The starting design is a 75-residue minibinder that lays two helices across its target, a Knr4/Smi1-like domain-containing protein from Adhaeretor mobilis.

Target sequence: MGLMGLKSTHVSKSAVYPSIPTQYKVFVNERGLFEGFTSGRPGYIRLWALENIMEFNADLSVDELAPGYIAFAGNGAGEVAAFDGTGAVFMLPMIGMEAQYADPIASSFSELAGRFKYSRRPSVVMRVWRQFKFLFHPLRK

Starting binder: MIKIIIKIFSYIIRLLILLEKYFGKKNKKHYPKLKKRFLKDVVEYLNSTSESNLENMKSRMERRAKRVEKYSKRK

Structure prediction before any mutation:
Amino acid sequence: MGLMGLKSTHVSKSAVYPSIPTQYKVFVNERGLFEGFTSGRPGYIRLWALENIMEFNADLSVDELAPGYIAFAGNGAGEVAAFDGTGAVFMLPMIGMEAQYADPIASSFSELAGRFKYSRRPSVVMRVWRQFKFLFHPLRK
Amino acid sequence: MIKIIIKIFSYIIRLLILLEKYFGKKNKKHYPKLKKRFLKDVVEYLNSTSESNLENMKSRMERRAKRVEKYSKRK
Repeated sequence: MGLMGLKSTHVSKSAVYPSIPTQYKVFVNERGLFEGFTSGRPGYIRLWALENIMEFNADLSVDELAPGYIAFAGNGAGEVAAFDGTGAVFMLPMIGMEAQYADPIASSFSELAGRFKYSRRPSVVMRVWRQFKFLFHPLRK
Repeated sequence: MIKIIIKIFSYIIRLLILLEKYFGKKNKKHYPKLKKRFLKDVVEYLNSTSESNLENMKSRMERRAKRVEKYSKRK
């Protein structure tokens, strides 16, 4: 009777991830999604919306490739920032991801967020074309 | 600016080919989604960046490519 274990586990396919720190949830809810440069590592960061985190981790197979981590942001260069079980922040490569390659960059999200450089440059200008995609607006102008 | 974007795209393609050669055998069923997410990350950065950021992006991709090559040569 080898079918019983397959039937029961098939219904529940949720991956195992550390909890997302409350610090992150509060920050995103109150300050919104930061995207920009940082003083120090990672140099550039784009935070992910809470509703997207599980999908993005599943796409990257984080629970399989780097168990004990949950990714929450990209750095625009093929690496992700991830929390471990204590809420410390590490960088992981998207391709070739293994837990042994996790590189510590901050002890908490609050420490990392202290590095965010809020630019005077209006990201609103970059989003003013949101009614159309870049494909509509070739670079000519 | 077009020339810089084309060069960055060329580096990204070369990096993906290298990483696929190194890791594609081990993670074959997951690699298409990884590659897709990797490209989205890069495209989102390019969409949010200025001209000065494009030089930063090129530098970051070159460092990443060198790290992958160095890593892939270890046994």

The binder's long first helix makes most of the contact. Its Leu19, Phe23 and Phe38 gather around the target loop running from Met94 to Gly96, while its His30, Lys33 and Arg37 meet an acidic stretch that includes Asp59 and Glu64. The second helix crosses the target's Ala77 and Glu79 and reaches Tyr101.

All structures here are computed, and every effect on binding reflects a structure prediction model's assessment of the interface, with nothing measured. Each mutant carries one swap in the binder and is compared with the current lead, initially the starting design.

Q: What happens when we swap Arg64 to Gln?

A: The mutant is far more likely to bind, by the model, and becomes the current lead. On the second helix, Arg64 forms a salt bridge with the target's Glu79, touches Pro93 and hydrogen bonds to the backbone of Ile95. Gln still lies against Glu79 but bonds to the backbone of Gly78. The binder's Arg60 also loses a bond to the target's Asn75 backbone. Giving up a salt bridge sounds costly, but a shorter, neutral side chain may simply fit this spot better.

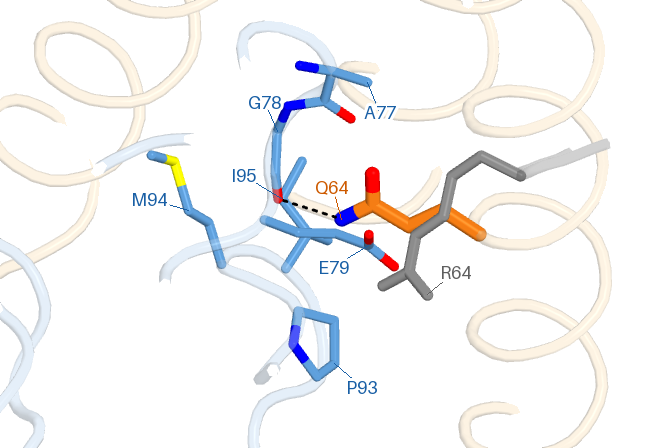
Arg64 to Gln near the target's Gly78, Glu79, Pro93 and Ile95, with the old side chain gray, the new one orange and target residues blue. These views use one predicted model apiece and draw its polar contacts as dashes; the text counts only contacts that most of the models share.

Q: How about Met61 to Arg, a turn back along that helix?

A: This swap is predicted to diminish binding sharply, and it is dropped. Met61 rests on the target's Ala77, a small nonpolar surface well suited to a flexible, greasy side chain. With Arg, the model cannot place the binder with confidence, so there are no new contacts to read. A plausible cause is the cost of burying a charge against alanine.

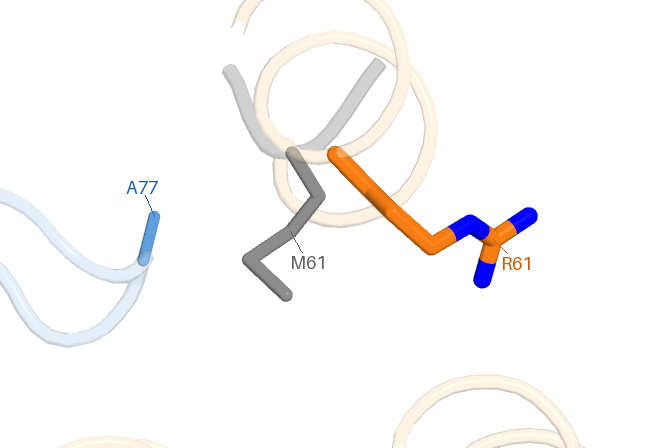
Met61 to Arg beside the target's Ala77.

Q: What does Tyr45 to Arg do on the first helix?

A: It is expected to enhance affinity greatly, so the current lead now carries Gln64 and Arg45. Tyr45 lies against the target's Phe37, Tyr44 and Gly76. Arg keeps the Tyr44 and Gly76 contacts and adds a hydrogen bond to the Asn75 backbone. Nearby, the binder's Asn56 picks up Phe37, and its Ser48 loses a bond to Tyr44. The gain could come from the new bond or from removing a bulky ring, and this mutant alone cannot say which.

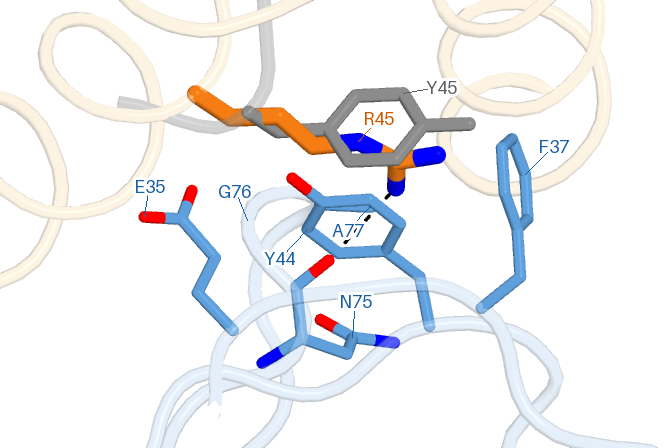
Tyr45 to Arg among the target's Phe37, Tyr44, Asn75 and Gly76.

Q: What comes of changing Arg67 to Val?

A: By the model, the binder is less likely to bind, and Arg67 stays. This second-helix arginine forms a salt bridge with the target's Glu79. Val is short and uncharged and makes no lasting contact with the target, so the lost charge pair is the likely cost.

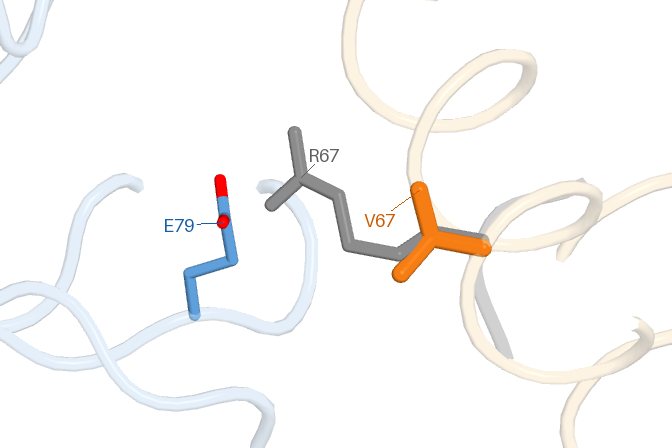
Arg67 to Val with the target's Glu79.

Q: And Asn27 to Asp, at the edge of the interface?

A: The swap is expected to reduce affinity and is not kept. Asn27 only grazes the target's Leu65, but Asp puts a negative charge near the target's Glu64. The binder settles differently, gaining some contacts elsewhere while its His30 lets go of Ser61 and Glu64 and its Leu34 loses a backbone bond to Asp59. Repulsion probably loosens this part of the helix.

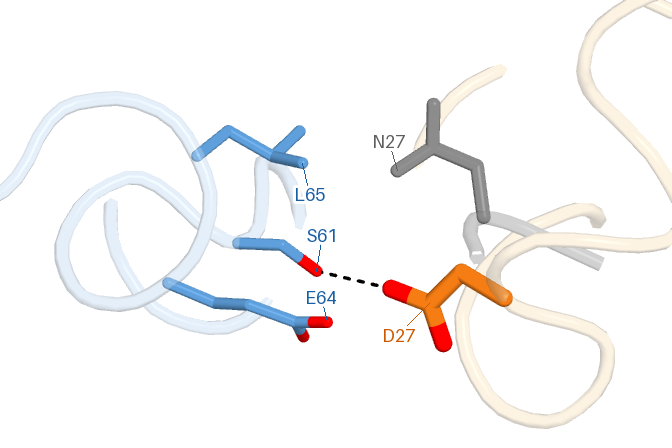
Asn27 to Asp near the target's Ser61, Glu64 and Leu65.

Q: What is the effect of Lys33 to Glu?

A: Predicted binding diminishes steeply, so the current lead keeps its lysine. Lys33 lies against the target's Asp59, a natural neighbor for a positive side chain. Glu still touches Asp59, but now acid faces acid. Since the contact survives, the reversed charge is the likely problem.

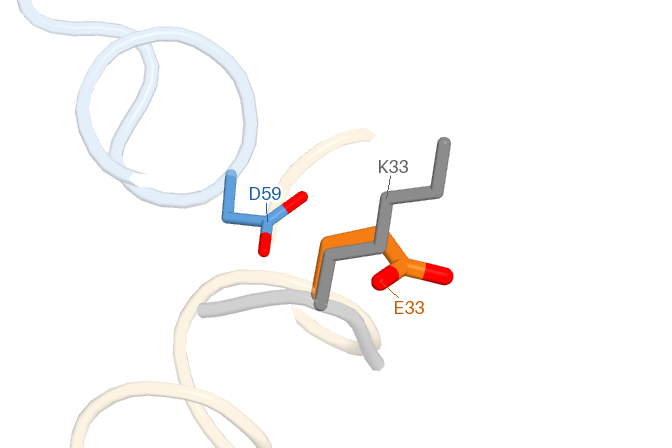
Lys33 to Glu beside the target's Asp59.

Q: How does Asn47 to Asp fare?

A: This mutant is less likely to bind, by the model, and is set aside. In the current lead, position 47 sits toward the end of the first helix with no consistent hold on the target, and Asp has none either. The binder's Leu34 even gains a contact with the target's Leu60. The contacts do not explain the decline.

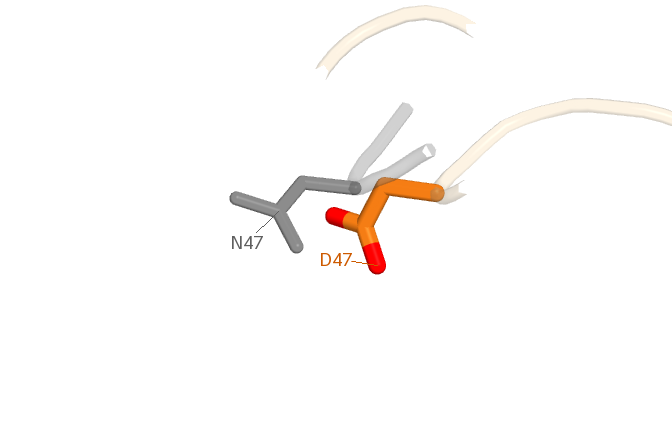
Asn47 to Asp, with no target residue close enough to draw.

Q: What if we change Phe38 to Met?

A: Expected affinity is about the same, and Phe38 remains. Its ring sits against the target's Gly78, Met94 and Ile95. Met gives up Gly78 but still covers Met94 and Ile95, which suggests that a sizable hydrophobic side chain is enough here, aromatic or not.

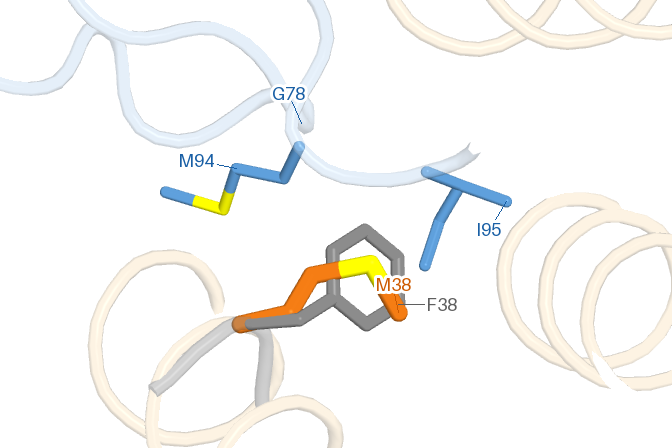
Phe38 to Met against the target's Gly78, Met94 and Ile95.

Q: Where does Arg45 to Gly leave the design?

A: Roughly where it was in predicted binding, so Arg45 stays. Gly loses the bond to the target's Asn75 backbone and only brushes Tyr44 and Gly76. The binder repositions, making new contacts with the target's Gly43, Tyr44 and Ala77 while losing others at Asp59, Ser61 and Glu64. If no side chain at all does about as well as Arg, the earlier gain may owe more to removing Tyr than to Arg's hydrogen bond.

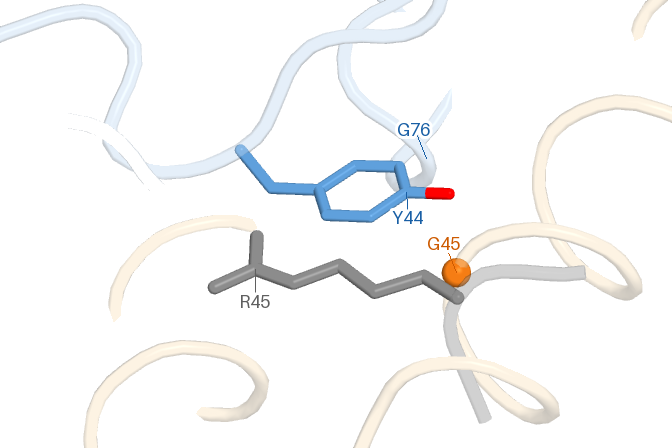
Arg45 to Gly near the target's Tyr44 and Gly76, with the old binder laid onto the new pose.

Q: What does Met61 to Arg do now that the current lead has Arg45?

A: Once more the binder is far less likely to bind, by the model, and Met61 is retained. The methionine's contact with the target's Ala77 gives way to a complex with no reliable arrangement. Seeing this in both backgrounds strengthens the inference that a long, charged side chain does not suit this spot.

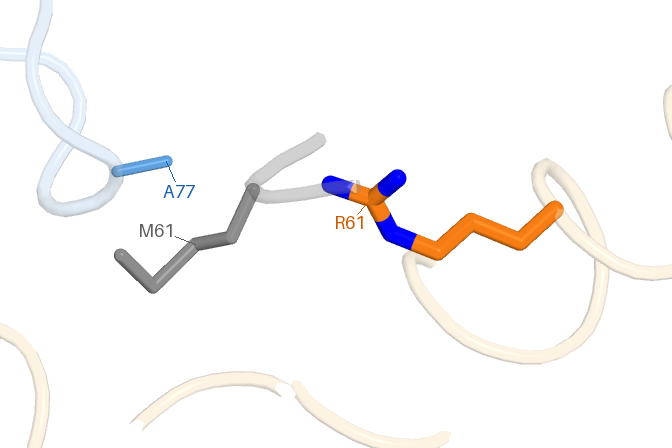
Met61 to Arg by the target's Ala77, with the mutant laid onto the earlier design's pose.

Q: What follows from Phe23 to Tyr?

A: The swap is predicted to diminish binding and is not carried forward. Phe23 leans on the target's Ile95 and Gly96. Tyr keeps Ile95 and hydrogen bonds to the Gly96 backbone, but the binder moves. Some contacts appear elsewhere, while its His30 loses the bond to the target's Glu64, its Leu34 the bond to Asp59, and its Asn56 the contact with Phe37. Making room for the hydroxyl may cost more than the new bond repays.

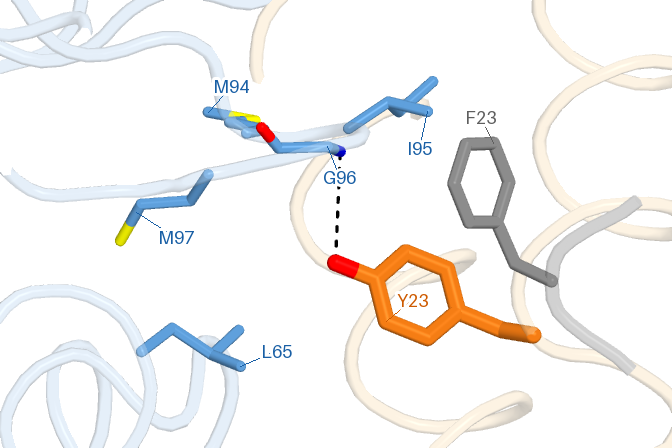
Phe23 to Tyr by the target's Met94, Ile95 and Gly96, with the old binder laid onto the new pose.

Q: How does the design respond to Leu34 to Asn?

A: Expected affinity is much reduced, and the swap is discarded. In the current lead, the backbone of Leu34 hydrogen bonds to that of the target's Asp59, in a region flanked by nonpolar Leu60 and Met94. With Asn, the model finds no convincing way to dock the binder. Asn has the same backbone atoms to offer, so the loss of leucine's hydrophobic side chain is the more likely cause.

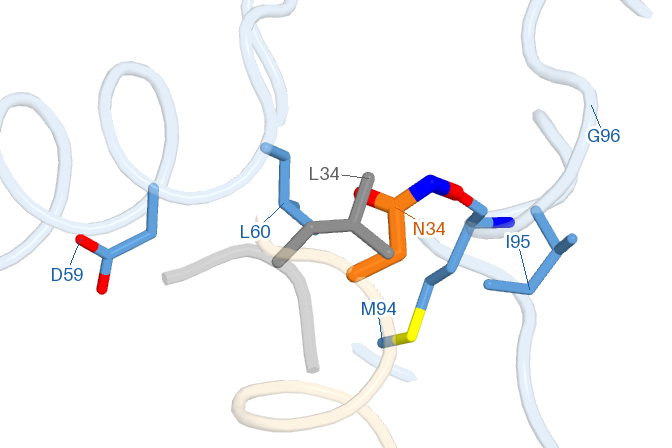
Leu34 to Asn near the target's Asp59, Leu60, Met94 and Ile95.

Q: What about Asp41 to Glu, one carbon longer?

A: This swap is predicted to boost binding, and it joins Gln64 and Arg45 in the current lead. Asp41 hydrogen bonds to the target's backbone at Gly76, Ala77 and Gly78 and touches Met94. Glu changes partners altogether, forming a salt bridge with the target's Arg46 and both bonding to and resting against Trp48. The extra length seems to bring the same negative charge within reach of a positive partner.

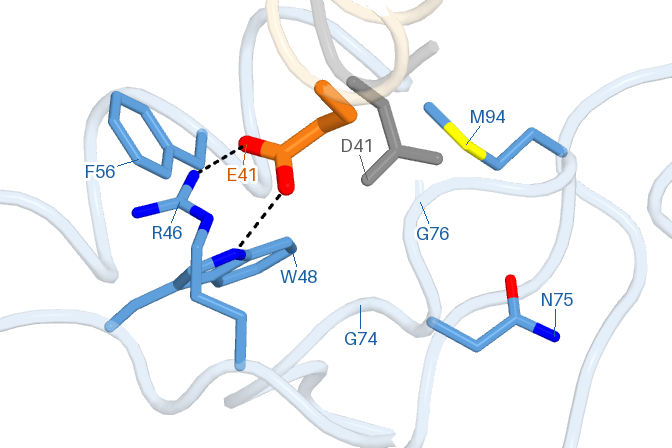
Asp41 to Glu among the target's Arg46, Trp48, Gly76 and Met94.

Q: What happens a turn further on, with Glu44 to Phe?

A: The model rates the mutant less likely to bind, so Glu44 stays. Both side chains lie against the target's Arg46. Elsewhere, the binder's Leu34 trades its backbone bond with Asp59 for contact with Met94, and its Asn56 leaves Phe37. Although Glu44 forms no salt bridge, its charge may complement the arginine in a way that a ring does not.

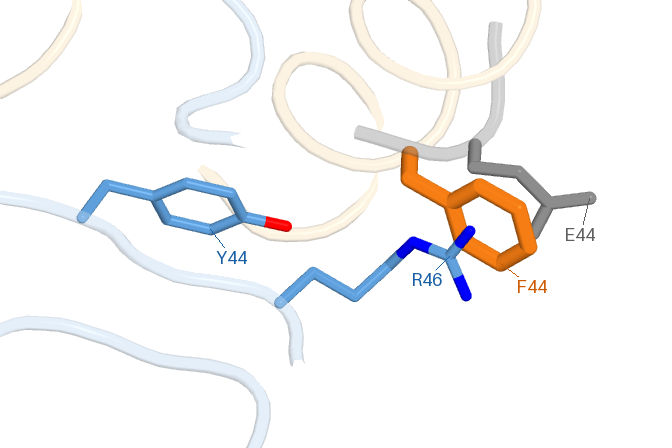
Glu44 to Phe beside the target's Tyr44 and Arg46.

Q: How does Tyr71 to Arg play out?

A: Predicted binding is essentially unchanged, and the current lead keeps Tyr71. Near the end of the second helix, this residue rests against the target's Tyr101, and Arg does the same. Arginine's long chain and flat tip can lie along an aromatic ring, which may be why it stands in so easily.

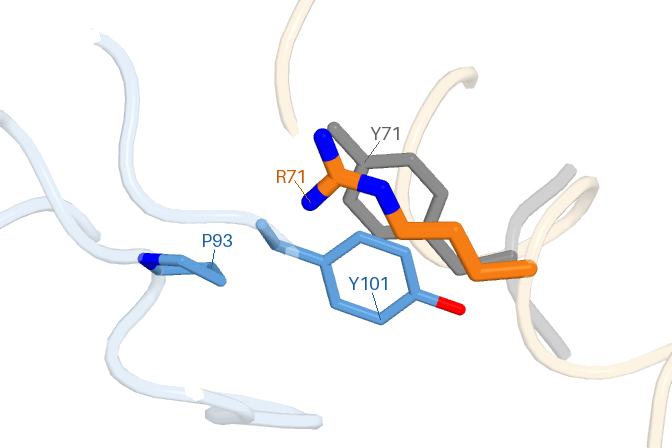
Tyr71 to Arg near the target's Pro93 and Tyr101.

Q: What does Ser48 to Ala change?

A: It is expected to reduce affinity, and the serine is kept. The hydroxyl of Ser48 hydrogen bonds to the target's Glu35. Ala lacks that group and makes only glancing contact with Glu35 and Tyr44, while the binder's Asn56 slips off the target's Phe37. The hydroxyl probably helps pin down this end of the first helix.

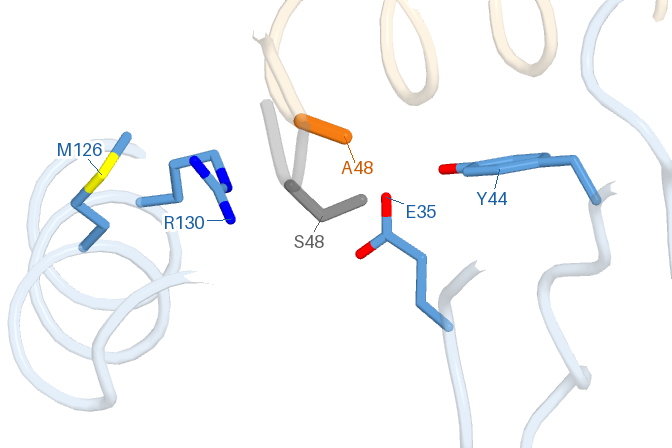
Ser48 to Ala near the target's Glu35 and Tyr44.

Q: And if we swap Glu44 to Val?

A: Binding is predicted to diminish, leaving the current lead as it is. Val still touches the target's Arg46, but the binder shifts. Among other changes, its Glu41 no longer rests on Trp48, and its Arg37 comes close to Arg46, positive against positive. With both Phe and Val falling short, the acid at position 44 may be helping to balance the nearby arginines.

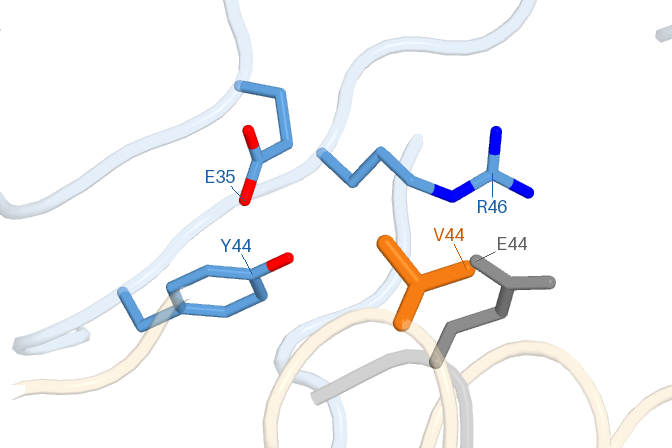
Glu44 to Val near the target's Glu35, Tyr44 and Arg46.

Q: What comes of Arg60 to Asp on the second helix?

A: The mutant is about as likely to bind, by the model, and Arg60 remains. The arginine hydrogen bonds to the backbone of the target's Pro42, whereas Asp just skims Ala77. The binder's Arg37 also gains a contact with the target's Met94. That even a charge reversal is tolerated suggests the Pro42 bond contributes little.

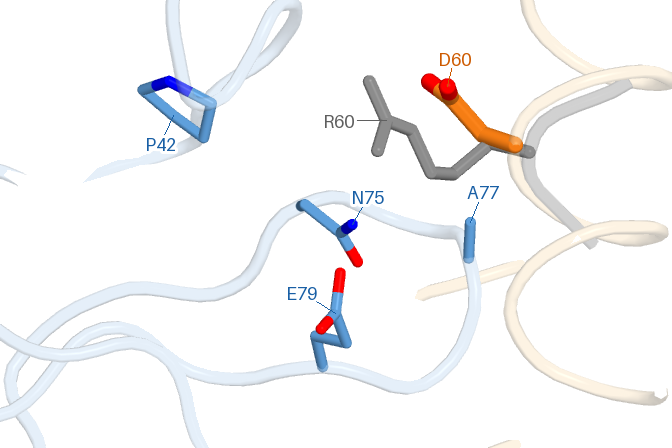
Arg60 to Asp near the target's Pro42, Asn75, Ala77 and Glu79.

Q: What is the result of Leu34 to Ala?

A: Affinity is expected to fall sharply, and Leu34 stays. Ala keeps the backbone bond to the target's Asp59 and touches Leu60, yet the binder sits differently and its Val68 loses the target's Ile95. The backbone bond alone is evidently not enough. Taken with the Asn mutant, this suggests that the position needs both bulk and nonpolar character, perhaps to seat the helices properly.

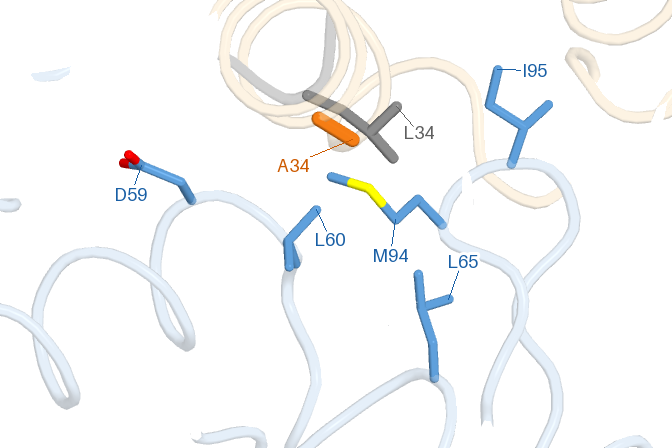
Leu34 to Ala near the target's Asp59, Leu60, Met94 and Ile95.

The best design overall combines Arg64 to Gln, Tyr45 to Arg and Asp41 to Glu. By the model, it is far more likely to bind than the starting design, and its interface is predicted with confidence.

Final binder: MIKIIIKIFSYIIRLLILLEKYFGKKNKKHYPKLKKRFLKEVVERLNSTSESNLENMKSRMERQAKRVEKYSKRK

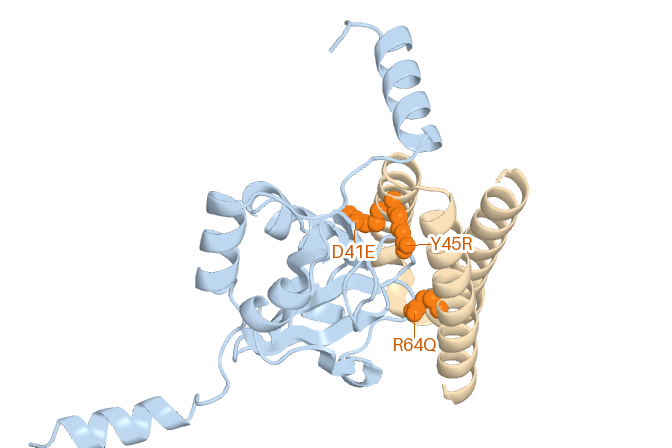
The whole final complex, with the target pale blue, the binder pale orange and the side chains that differ from the start shown as orange spheres.

So what does this target want from a binder? The predictions favor nonpolar side chains in the middle of the interface: Leu at binder position 34, Met at 61 over the target's Ala77, and Phe at 23 with Phe or Met at 38 against the loop around Ile95.

Around that core, they favor matched charges and well-placed polar groups. The binder's Lys33 faces the target's Asp59, its Arg67 pairs with Glu79, its Glu41 and Glu44 flank Arg46, and its Ser48 bonds to Glu35. At position 64, Gln is much preferred to Arg. Position 45 does well with Arg or Gly in place of Tyr, while 60 tolerates Asp and 71 tolerates Arg.

The predictions argue against acids at binder positions 27 and 33, near the target's Glu64 and Asp59, and, for unclear reasons, against Asp at 47. They also disfavor a small or polar residue at 34, Arg at 61, Tyr at 23, and nonpolar replacements at 44, 48 and 67.